A nanobody against a bacterial SRPBCC family protein

The starting design was a 112-residue nanobody set against a bacterial SRPBCC family protein, where it spanned two loops and a neighbouring helical surface. All structures, and all changes in binding, came from computation rather than experiment.

Target sequence: MDDGFAHITSVHSSCMPEKAFARLSDLSQLTDWNFNLKEIQMMGENLARGVLKLNGESILIRLSMDQEMRILHFHLGNSMDSLIPRIMIRVLSHSFQGESTTGCVITMIAWKVAGMDEERWRGLKAAHEYEILQIKAILESKEC

Starting nanobody sequence: EVQLVESGGGLVQAGGSLRLSCVASGIANLSGYMAWYRQPPGNERDWVATIFFGATLYADSVKGRFTVSRDNAKNTLYLQMNSLEPEDTATYYCWDILRDIWGQGTLVTVSS

The predicted pose of the binder on its target:
Amino acid sequence: MDDGFAHITSVHSSCMPEKAFARLSDLSQLTDWNFNLKEIQMMGENLARGVLKLNGESILIRLSMDQEMRILHFHLGNSMDSLIPRIMIRVLSHSFQGESTTGCVITMIAWKVAGMDEERWRGLKAAHEYEILQIKAILESKEC
Amino acid sequence: EVQLVESGGGLVQAGGSLRLSCVASGIANLSGYMAWYRQPPGNERDWVATIFFGATLYADSVKGRFTVSRDNAKNTLYLQMNSLEPEDTATYYCWDILRDIWGQGTLVTVSS
Repeated sequence: MDDGFAHITSVHSSCMPEKAFARLSDLSQLTDWNFNLKEIQMMGENLARGVLKLNGESILIRLSMDQEMRILHFHLGNSMDSLIPRIMIRVLSHSFQGESTTGCVITMIAWKVAGMDEERWRGLKAAHEYEILQIKAILESKEC
Repeated sequence: EVQLVESGGGLVQAGGSLRLSCVASGIANLSGYMAWYRQPPGNERDWVATIFFGATLYADSVKGRFTVSRDNAKNTLYLQMNSLEPEDTATYYCWDILRDIWGQGTLVTVSS
């Protein structure tokens, strides 16, 4: 039984860590791997409005980054005053695991919000297992 | 090839009921993430209801009147529509969100 407040999934990729980070940090391309967004409109370099497939509603998405640690932190909410941290992606070079620098490990973390319905939380966890595989597929296309 | 085919649309009087079906073929199981959308004449597609890995969600305009459900043995998604209103007139589409596949639509006309 899973009673944790976070979901963690990861995948290995042959993509160079800096290219993987750059690709995943491009908020305008978020719909390429995020299955819950059907469209996205940029409002600034690291701010966008998306439309959810789940219920057709719009949300705001703000991306905060740590470029040295290659951490991407997605904040979601209905307004600028309600943005909360929901999803983190970290790109870790294989060199930290004794491998060459030609690949990386990509880890995605989602946090459960207070009061979230258990069935909806279970659904989000399942969706992230699909999304991490799509991320791998995108990064390992010829353009990576 | 994965296909979605909606059926069950038609003409119904206000206050009546219809059950729409969306039959999936070419796959062993329905996606865990599916939705019903509708397109009123001359308008854009609007969200109606979603099944999201066991959770069900409804647009405010249909809450309490419409019920989405699934029969995994028949690979079928259902939309039970009760207490229909003329504003419910639209072409109804099912959408497999994970596979990004839409059905062809089924027309529902609600007369006053």

Residues are numbered sequentially along each chain, not by an antibody scheme. The nanobody's Tyr33 (CDR1), Trp47 (framework) and Thr50 (CDR2) hydrogen-bonded to the backbone of the target's loop residue Leu54, while Phe52 and Leu57 of CDR2 lay against that leucine. Nanobody Phe52, Phe53 and Ala55 covered the target's helical stretch from Glu119 to Ala127. In CDR3, Trp95 and Ile97 met target Lys53, and Leu98 reached target Phe35 and Tyr130. Each step made replacements in the nanobody and was compared with the current lead, the best design up to that point.

The first step, Gly32→Lys with Tyr33→Phe in CDR1, was predicted to improve binding. Position 32 made no lasting contact in either form. Losing the hydroxyl at position 33 removed hydrogen bonds to target Asn36 and the Leu54 backbone, but the ring now rested against Phe35, Asn36 and Lys53 as well as Leu54. Broader nonpolar contact may have outweighed those bonds, although the two replacements were not separated. Both were carried forward.

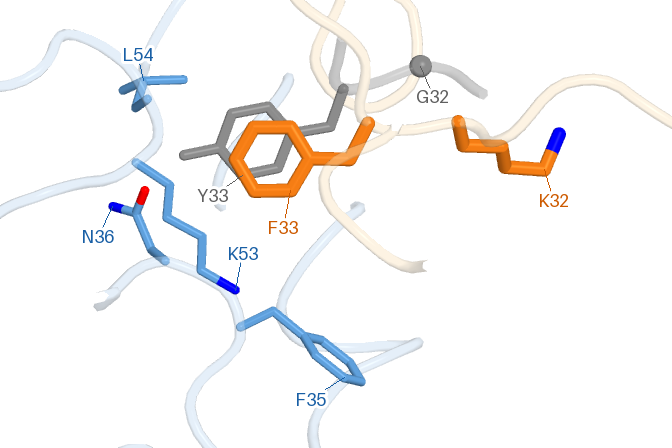
Tyr33→Phe and Gly32→Lys with target Phe35, Asn36, Lys53 and Leu54; old side chains are gray, new ones orange and target residues blue. Dashes in these pictures mark polar contacts in a single prediction; the discussion ignores those that don't recur across predictions.

Trp95→Thr and Leu98→Trp, both in CDR3, were together predicted to impair binding. The small threonine no longer reached target Lys53, and the new tryptophan kept Phe35 but lost Tyr130. A hydrogen bond from nanobody Tyr37 to the Lys53 backbone also disappeared, suggesting a looser hold on that loop.

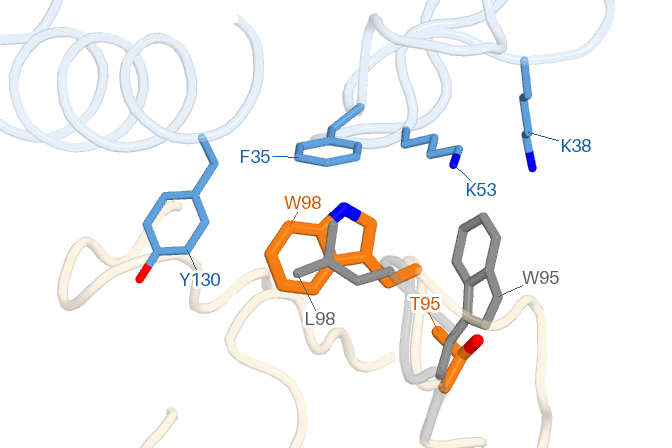
Leu98→Trp and Trp95→Thr with target Phe35, Lys38, Lys53 and Tyr130.

Combining Phe52→Met with Leu98→Thr greatly impaired predicted binding, and the variant could not be placed reliably on the target. Phe52 had bridged target Leu54 and the helical Gly123, Leu124 and Ala127. Glycine and alanine leave room for a flat ring to approach a helix closely, a fit that flexible methionine may not have reproduced. Threonine also offered less nonpolar surface to target Phe35 and Tyr130.

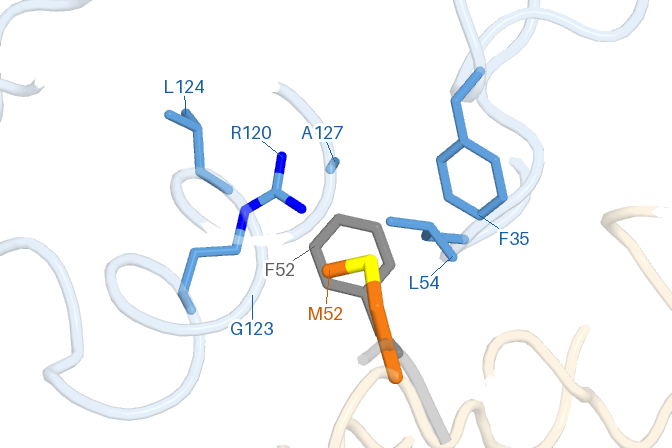
Phe52→Met with target Phe35, Leu54, Arg120, Gly123, Leu124 and Ala127.

The next step paired Lys32→Gly with Phe33→Trp and was predicted to impair binding. Position 32 again had no persistent partner. The larger ring at position 33 reached target Ala127 but gave up Lys53, so its bulk may have drawn it away from part of the loop. Lys32 and Phe33 stayed in the current lead.

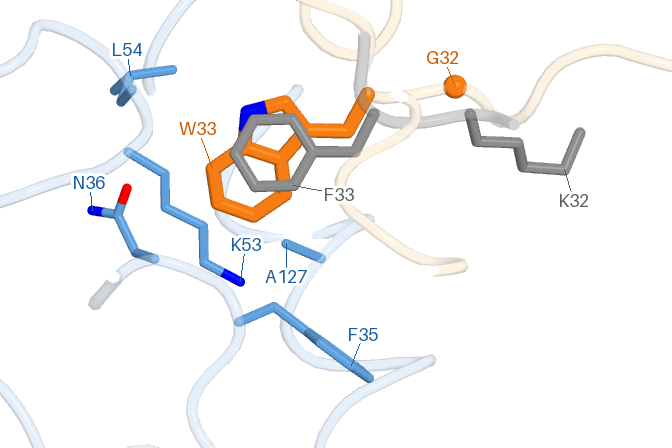
Phe33→Trp and Lys32→Gly with target Phe35, Asn36, Lys53, Leu54 and Ala127.

Predicted binding improved with Ala28→Thr in CDR1 and Thr56→Val in CDR2. Neither residue at position 28 engaged the target steadily. Thr56 had hydrogen-bonded to target Glu119 through both backbone and side chain, whereas valine, similar in shape but lacking the hydroxyl, only grazed it. The contacts did not explain the gain. This variant became the current lead.

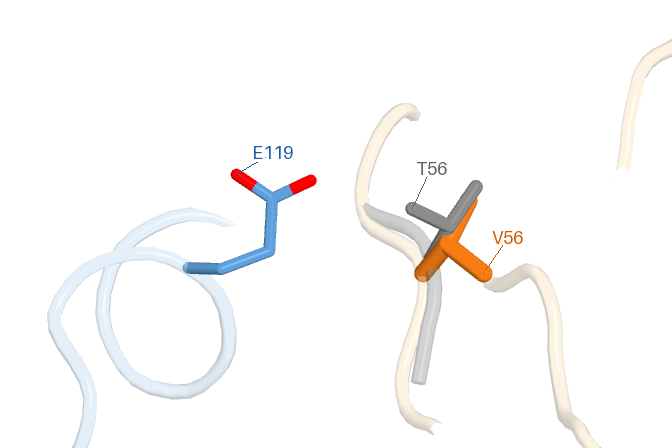
Thr56→Val with target Glu119.

Phe53→Thr together with Leu98→Met was predicted to impair binding severely. No dependable arrangement of the complex emerged. In the current lead, Phe53 lay across target Ala126, Ala127 and Tyr130, with Leu98 also against Tyr130. A short, polar threonine would probably have left this hydrophobic patch poorly covered, though the methionine may have contributed.

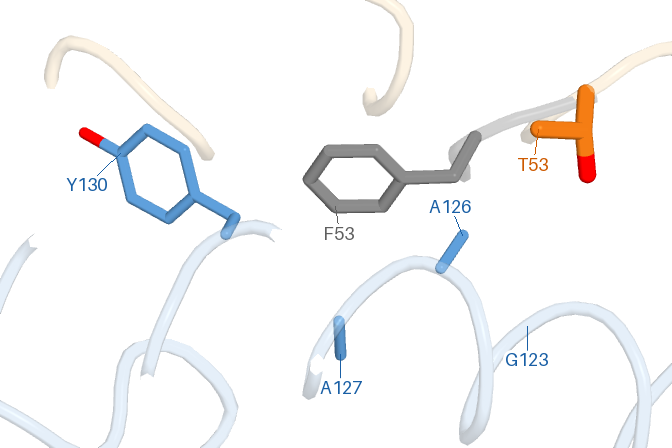
Phe53→Thr with target Gly123, Ala126, Ala127 and Tyr130.

A large impairment was also predicted for Thr50→Val with Leu98→Tyr, whose position on the target was uncertain. Thr50 had both touched target Leu54 and hydrogen-bonded to its backbone; valine could supply the nonpolar surface but not the bond. Tyrosine, meanwhile, introduced a rigid, larger group where leucine had met target Tyr130. Either could have disturbed the fit.

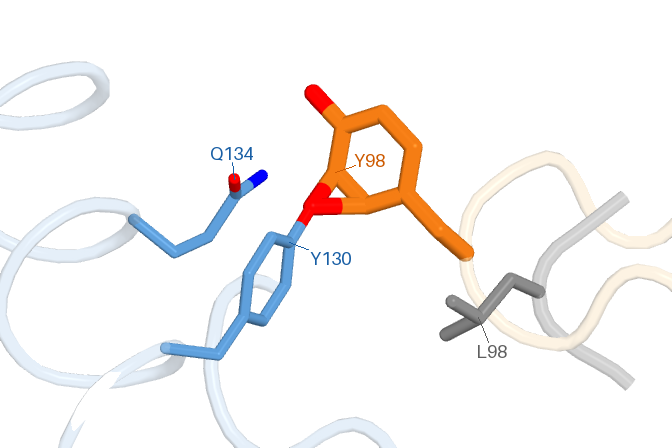
Leu98→Tyr with target Tyr130 and Gln134.

Making Phe53→Leu and Val56→Leu in CDR2 sharply impaired predicted binding and left no trustworthy model of the complex. Leucine preserved hydrophobicity at position 53 but lacked the broad face that had covered target Ala126, Ala127 and Tyr130. Since Val56 had only brushed target Glu119, the missing ring was the more obvious suspect, though an unproven one.

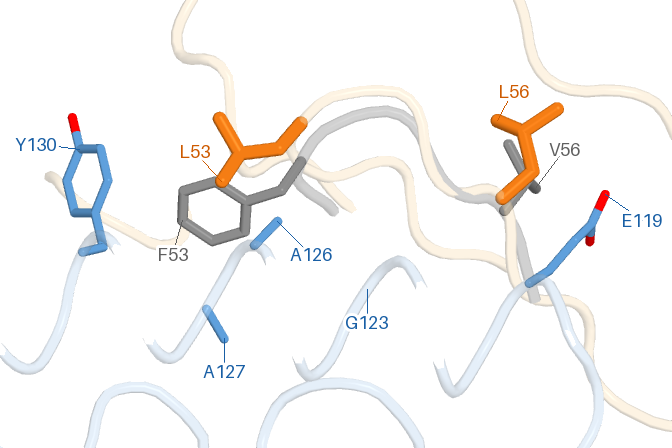
Phe53→Leu and Val56→Leu with target Glu119, Gly123, Ala126, Ala127 and Tyr130.

Ala55→Gln with Leu98→Phe was predicted to impair binding heavily, again without a well-defined placement. Ala55 had sat directly against target Glu119, where a long glutamine may have lacked room. Phenylalanine might have seemed a natural partner for target Tyr130, but there was no sign that it could stand in for Leu98.

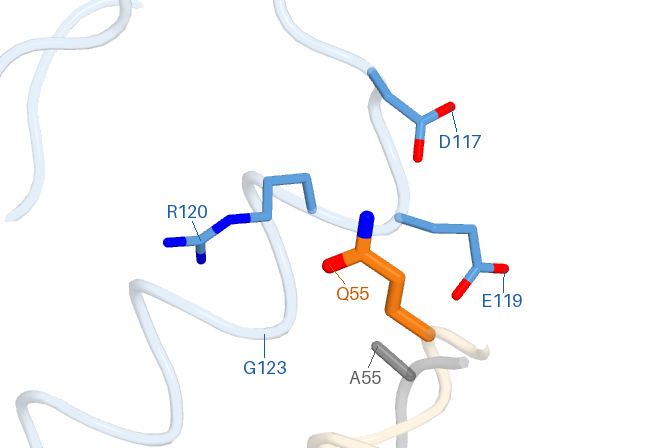
Ala55→Gln with target Asp117, Glu119, Arg120 and Gly123.

Asn29→Glu in CDR1 and Leu57→Ile in CDR2 were predicted to improve binding greatly. Position 29 had no stable contact before or after, and isoleucine touched the same target residues as leucine, Leu54 and Arg120. The backbone of nanobody Gly54, however, gained a hydrogen bond to target Arg122. Isoleucine branches closer to the backbone and may have seated CDR2 better against the helix. Both replacements entered the current lead.

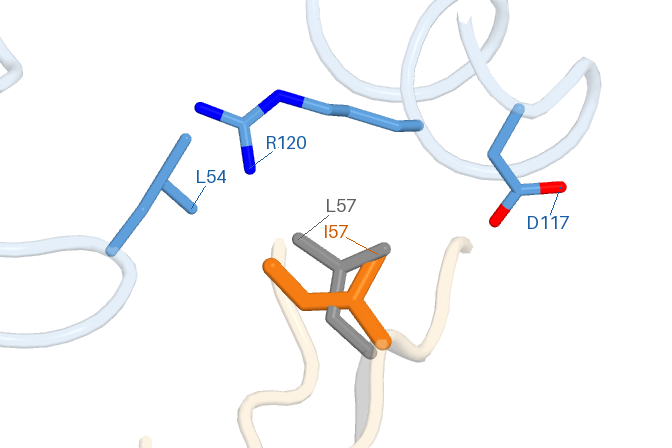
Leu57→Ile with target Leu54, Asp117 and Arg120.

With Phe52→Leu and Leu98→Trp, predicted binding was strongly impaired. Leu52 retained target Gly123 and Leu124 but lost Leu54 and Arg120, so it no longer joined loop to helix. Nanobody Ile57 also left Leu54, and Val56 lost the backbone hydrogen bond it had been making to target Glu119. Trp98 reached both Phe35 and Tyr130, and nanobody Lys63 formed a salt bridge with target Asp117, but these gains apparently did not compensate.

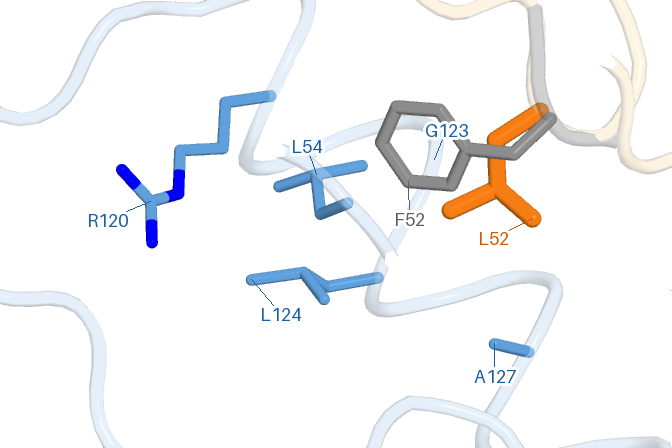
Phe52→Leu with target Leu54, Arg120, Gly123, Leu124 and Ala127.

The CDR2 pair Ala55→Ser and Val56→Phe was predicted to impair binding. Serine added hydrogen bonds to the target's Glu119 side chain and to the backbone at Glu119 and Gly123. Yet Phe56 scarcely met Glu119, and the backbone bonds from nanobody positions 54 and 56 were lost, as was the contact of Leu98 with target Tyr130. The new bonds seemed to come at the cost of the loop's existing fit.

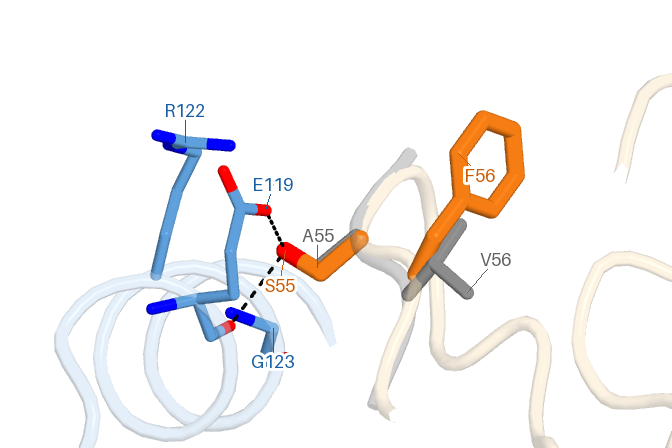
Ala55→Ser and Val56→Phe with target Glu119, Arg122 and Gly123.

For Gly54→Asp with Leu98→His, the prediction was a large impairment of binding. Aspartate kept the backbone bond to target Arg122 and added a salt bridge with it. Histidine, however, touched target Phe35 instead of Tyr130, while nanobody Phe52 lost Leu124 and Ala55 lost Glu119. An exposed salt bridge often contributes little, and this one may have been outweighed by poorer packing.

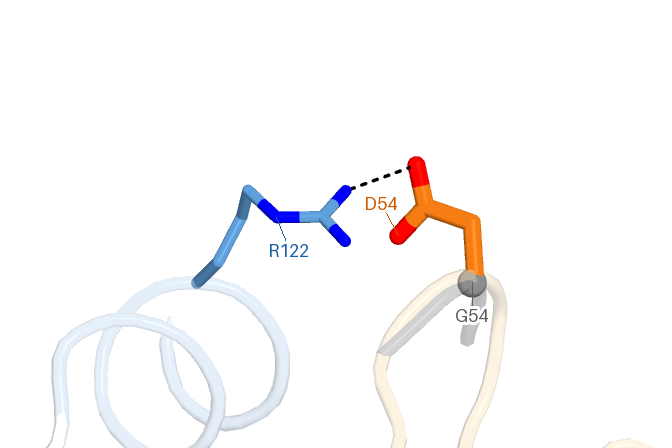
Gly54→Asp with target Arg122.

Thr50→Asn and Phe52→Gln were predicted to impair binding drastically, and the nanobody found no convincing position. Both original residues had lain against target Leu54, with Phe52 extending to Arg120, Gly123 and Leu124. Polar amides are costly to bury against such nonpolar groups, and asparagine may not have matched threonine's geometry for bonding to the Leu54 backbone.

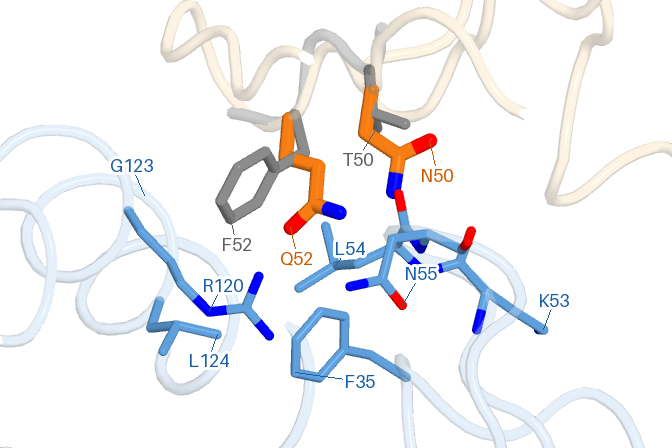
Phe52→Gln and Thr50→Asn, laid onto the earlier design's pose, with target Phe35, Lys53, Leu54, Asn55, Arg120, Gly123 and Leu124.

Predicted binding was likewise badly impaired by Val56→Arg with Ile57→Asn, and the binding geometry remained unresolved. Arginine could in principle have paired with target Glu119, but Val56 had bonded to that residue through its backbone. Asparagine removed the hydrocarbon side chain that had lain against target Leu54 and Arg120, a plausible source of the loss.

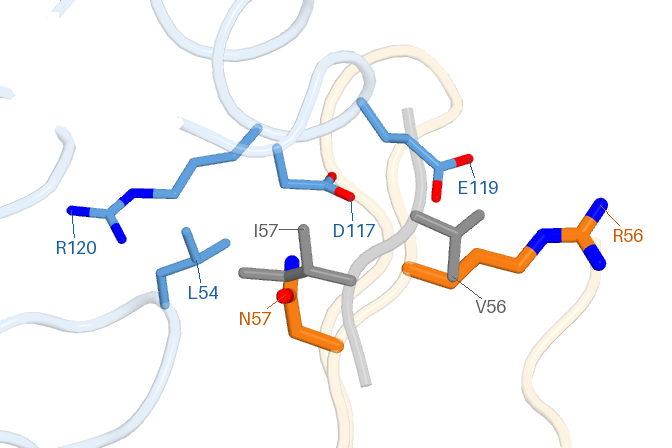
Ile57→Asn and Val56→Arg with target Leu54, Asp117, Glu119 and Arg120.

Val56→Thr and Ile57→Leu restored two starting residues and were predicted to impair binding by a wide margin. Thr56 lost the backbone bond to target Glu119, Leu57 kept Arg120 but not Leu54, and nanobody Phe52 lost Arg120. Added contacts from nanobody Tyr37, Trp47 and Trp95 to the target's Lys53–Leu54 loop did not offset this. Because Thr28 and Glu29 were still present, the result suggested that the Val56–Ile57 pair mattered to the earlier gains.

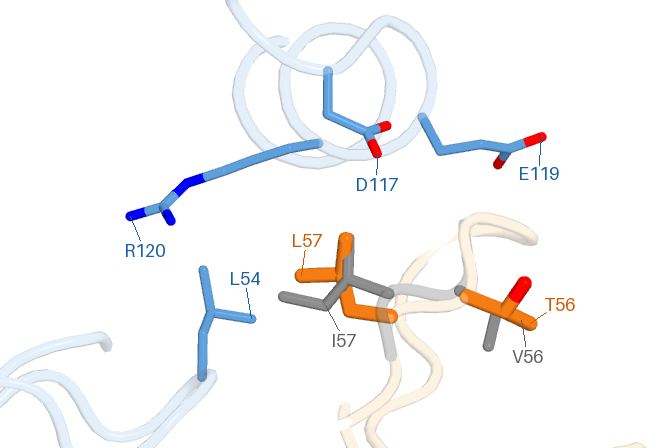
Ile57→Leu and Val56→Thr with target Leu54, Asp117, Glu119 and Arg120.

The best design overall was therefore the one from the tenth step, carrying Ala28→Thr, Asn29→Glu, Gly32→Lys, Tyr33→Phe, Thr56→Val and Leu57→Ile. Its interface was modelled with confidence, and it was predicted to bind far better than the starting design.

Final nanobody sequence: EVQLVESGGGLVQAGGSLRLSCVASGITELSKFMAWYRQPPGNERDWVATIFFGAVIYADSVKGRFTVSRDNAKNTLYLQMNSLEPEDTATYYCWDILRDIWGQGTLVTVSS

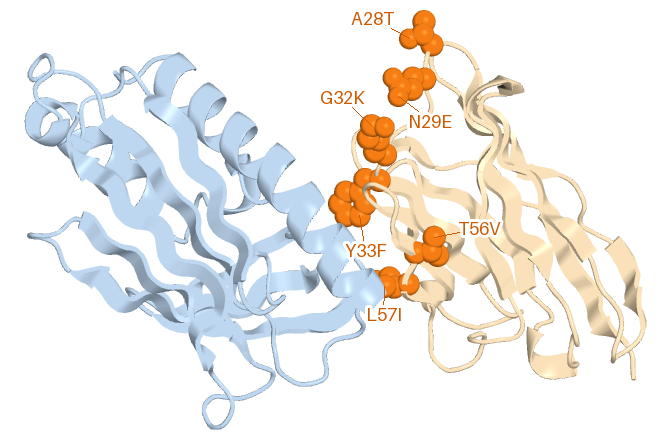
The whole final complex, with the target pale blue, the nanobody pale orange and side chains that differ from the start as orange spheres.

Taken together, the predictions favored a binder that enclosed target Leu54 and laid hydrophobic side chains along the adjacent helix. Around Leu54, they favored nanobody Phe33, Phe52 and Ile57 for packing, with Trp47 and Thr50 bonding to its backbone and Ile97 resting on neighbouring Lys53. Along the helix, they favored aromatic rings at nanobody positions 52 and 53 over target Gly123, Ala126 and Ala127, and leucine at position 98 against Tyr130. Compact residues at nanobody positions 54 to 56 accompanied backbone hydrogen bonds to target Arg122 and Glu119. The replacements to avoid were those that removed either CDR2 ring, put polar amides beside target Leu54, added bulk at positions 55 or 56, or exchanged Leu98, although all were tried in pairs and none could be blamed alone. Extra hydrogen bonds and salt bridges brought no net predicted benefit when the surrounding fit was disturbed.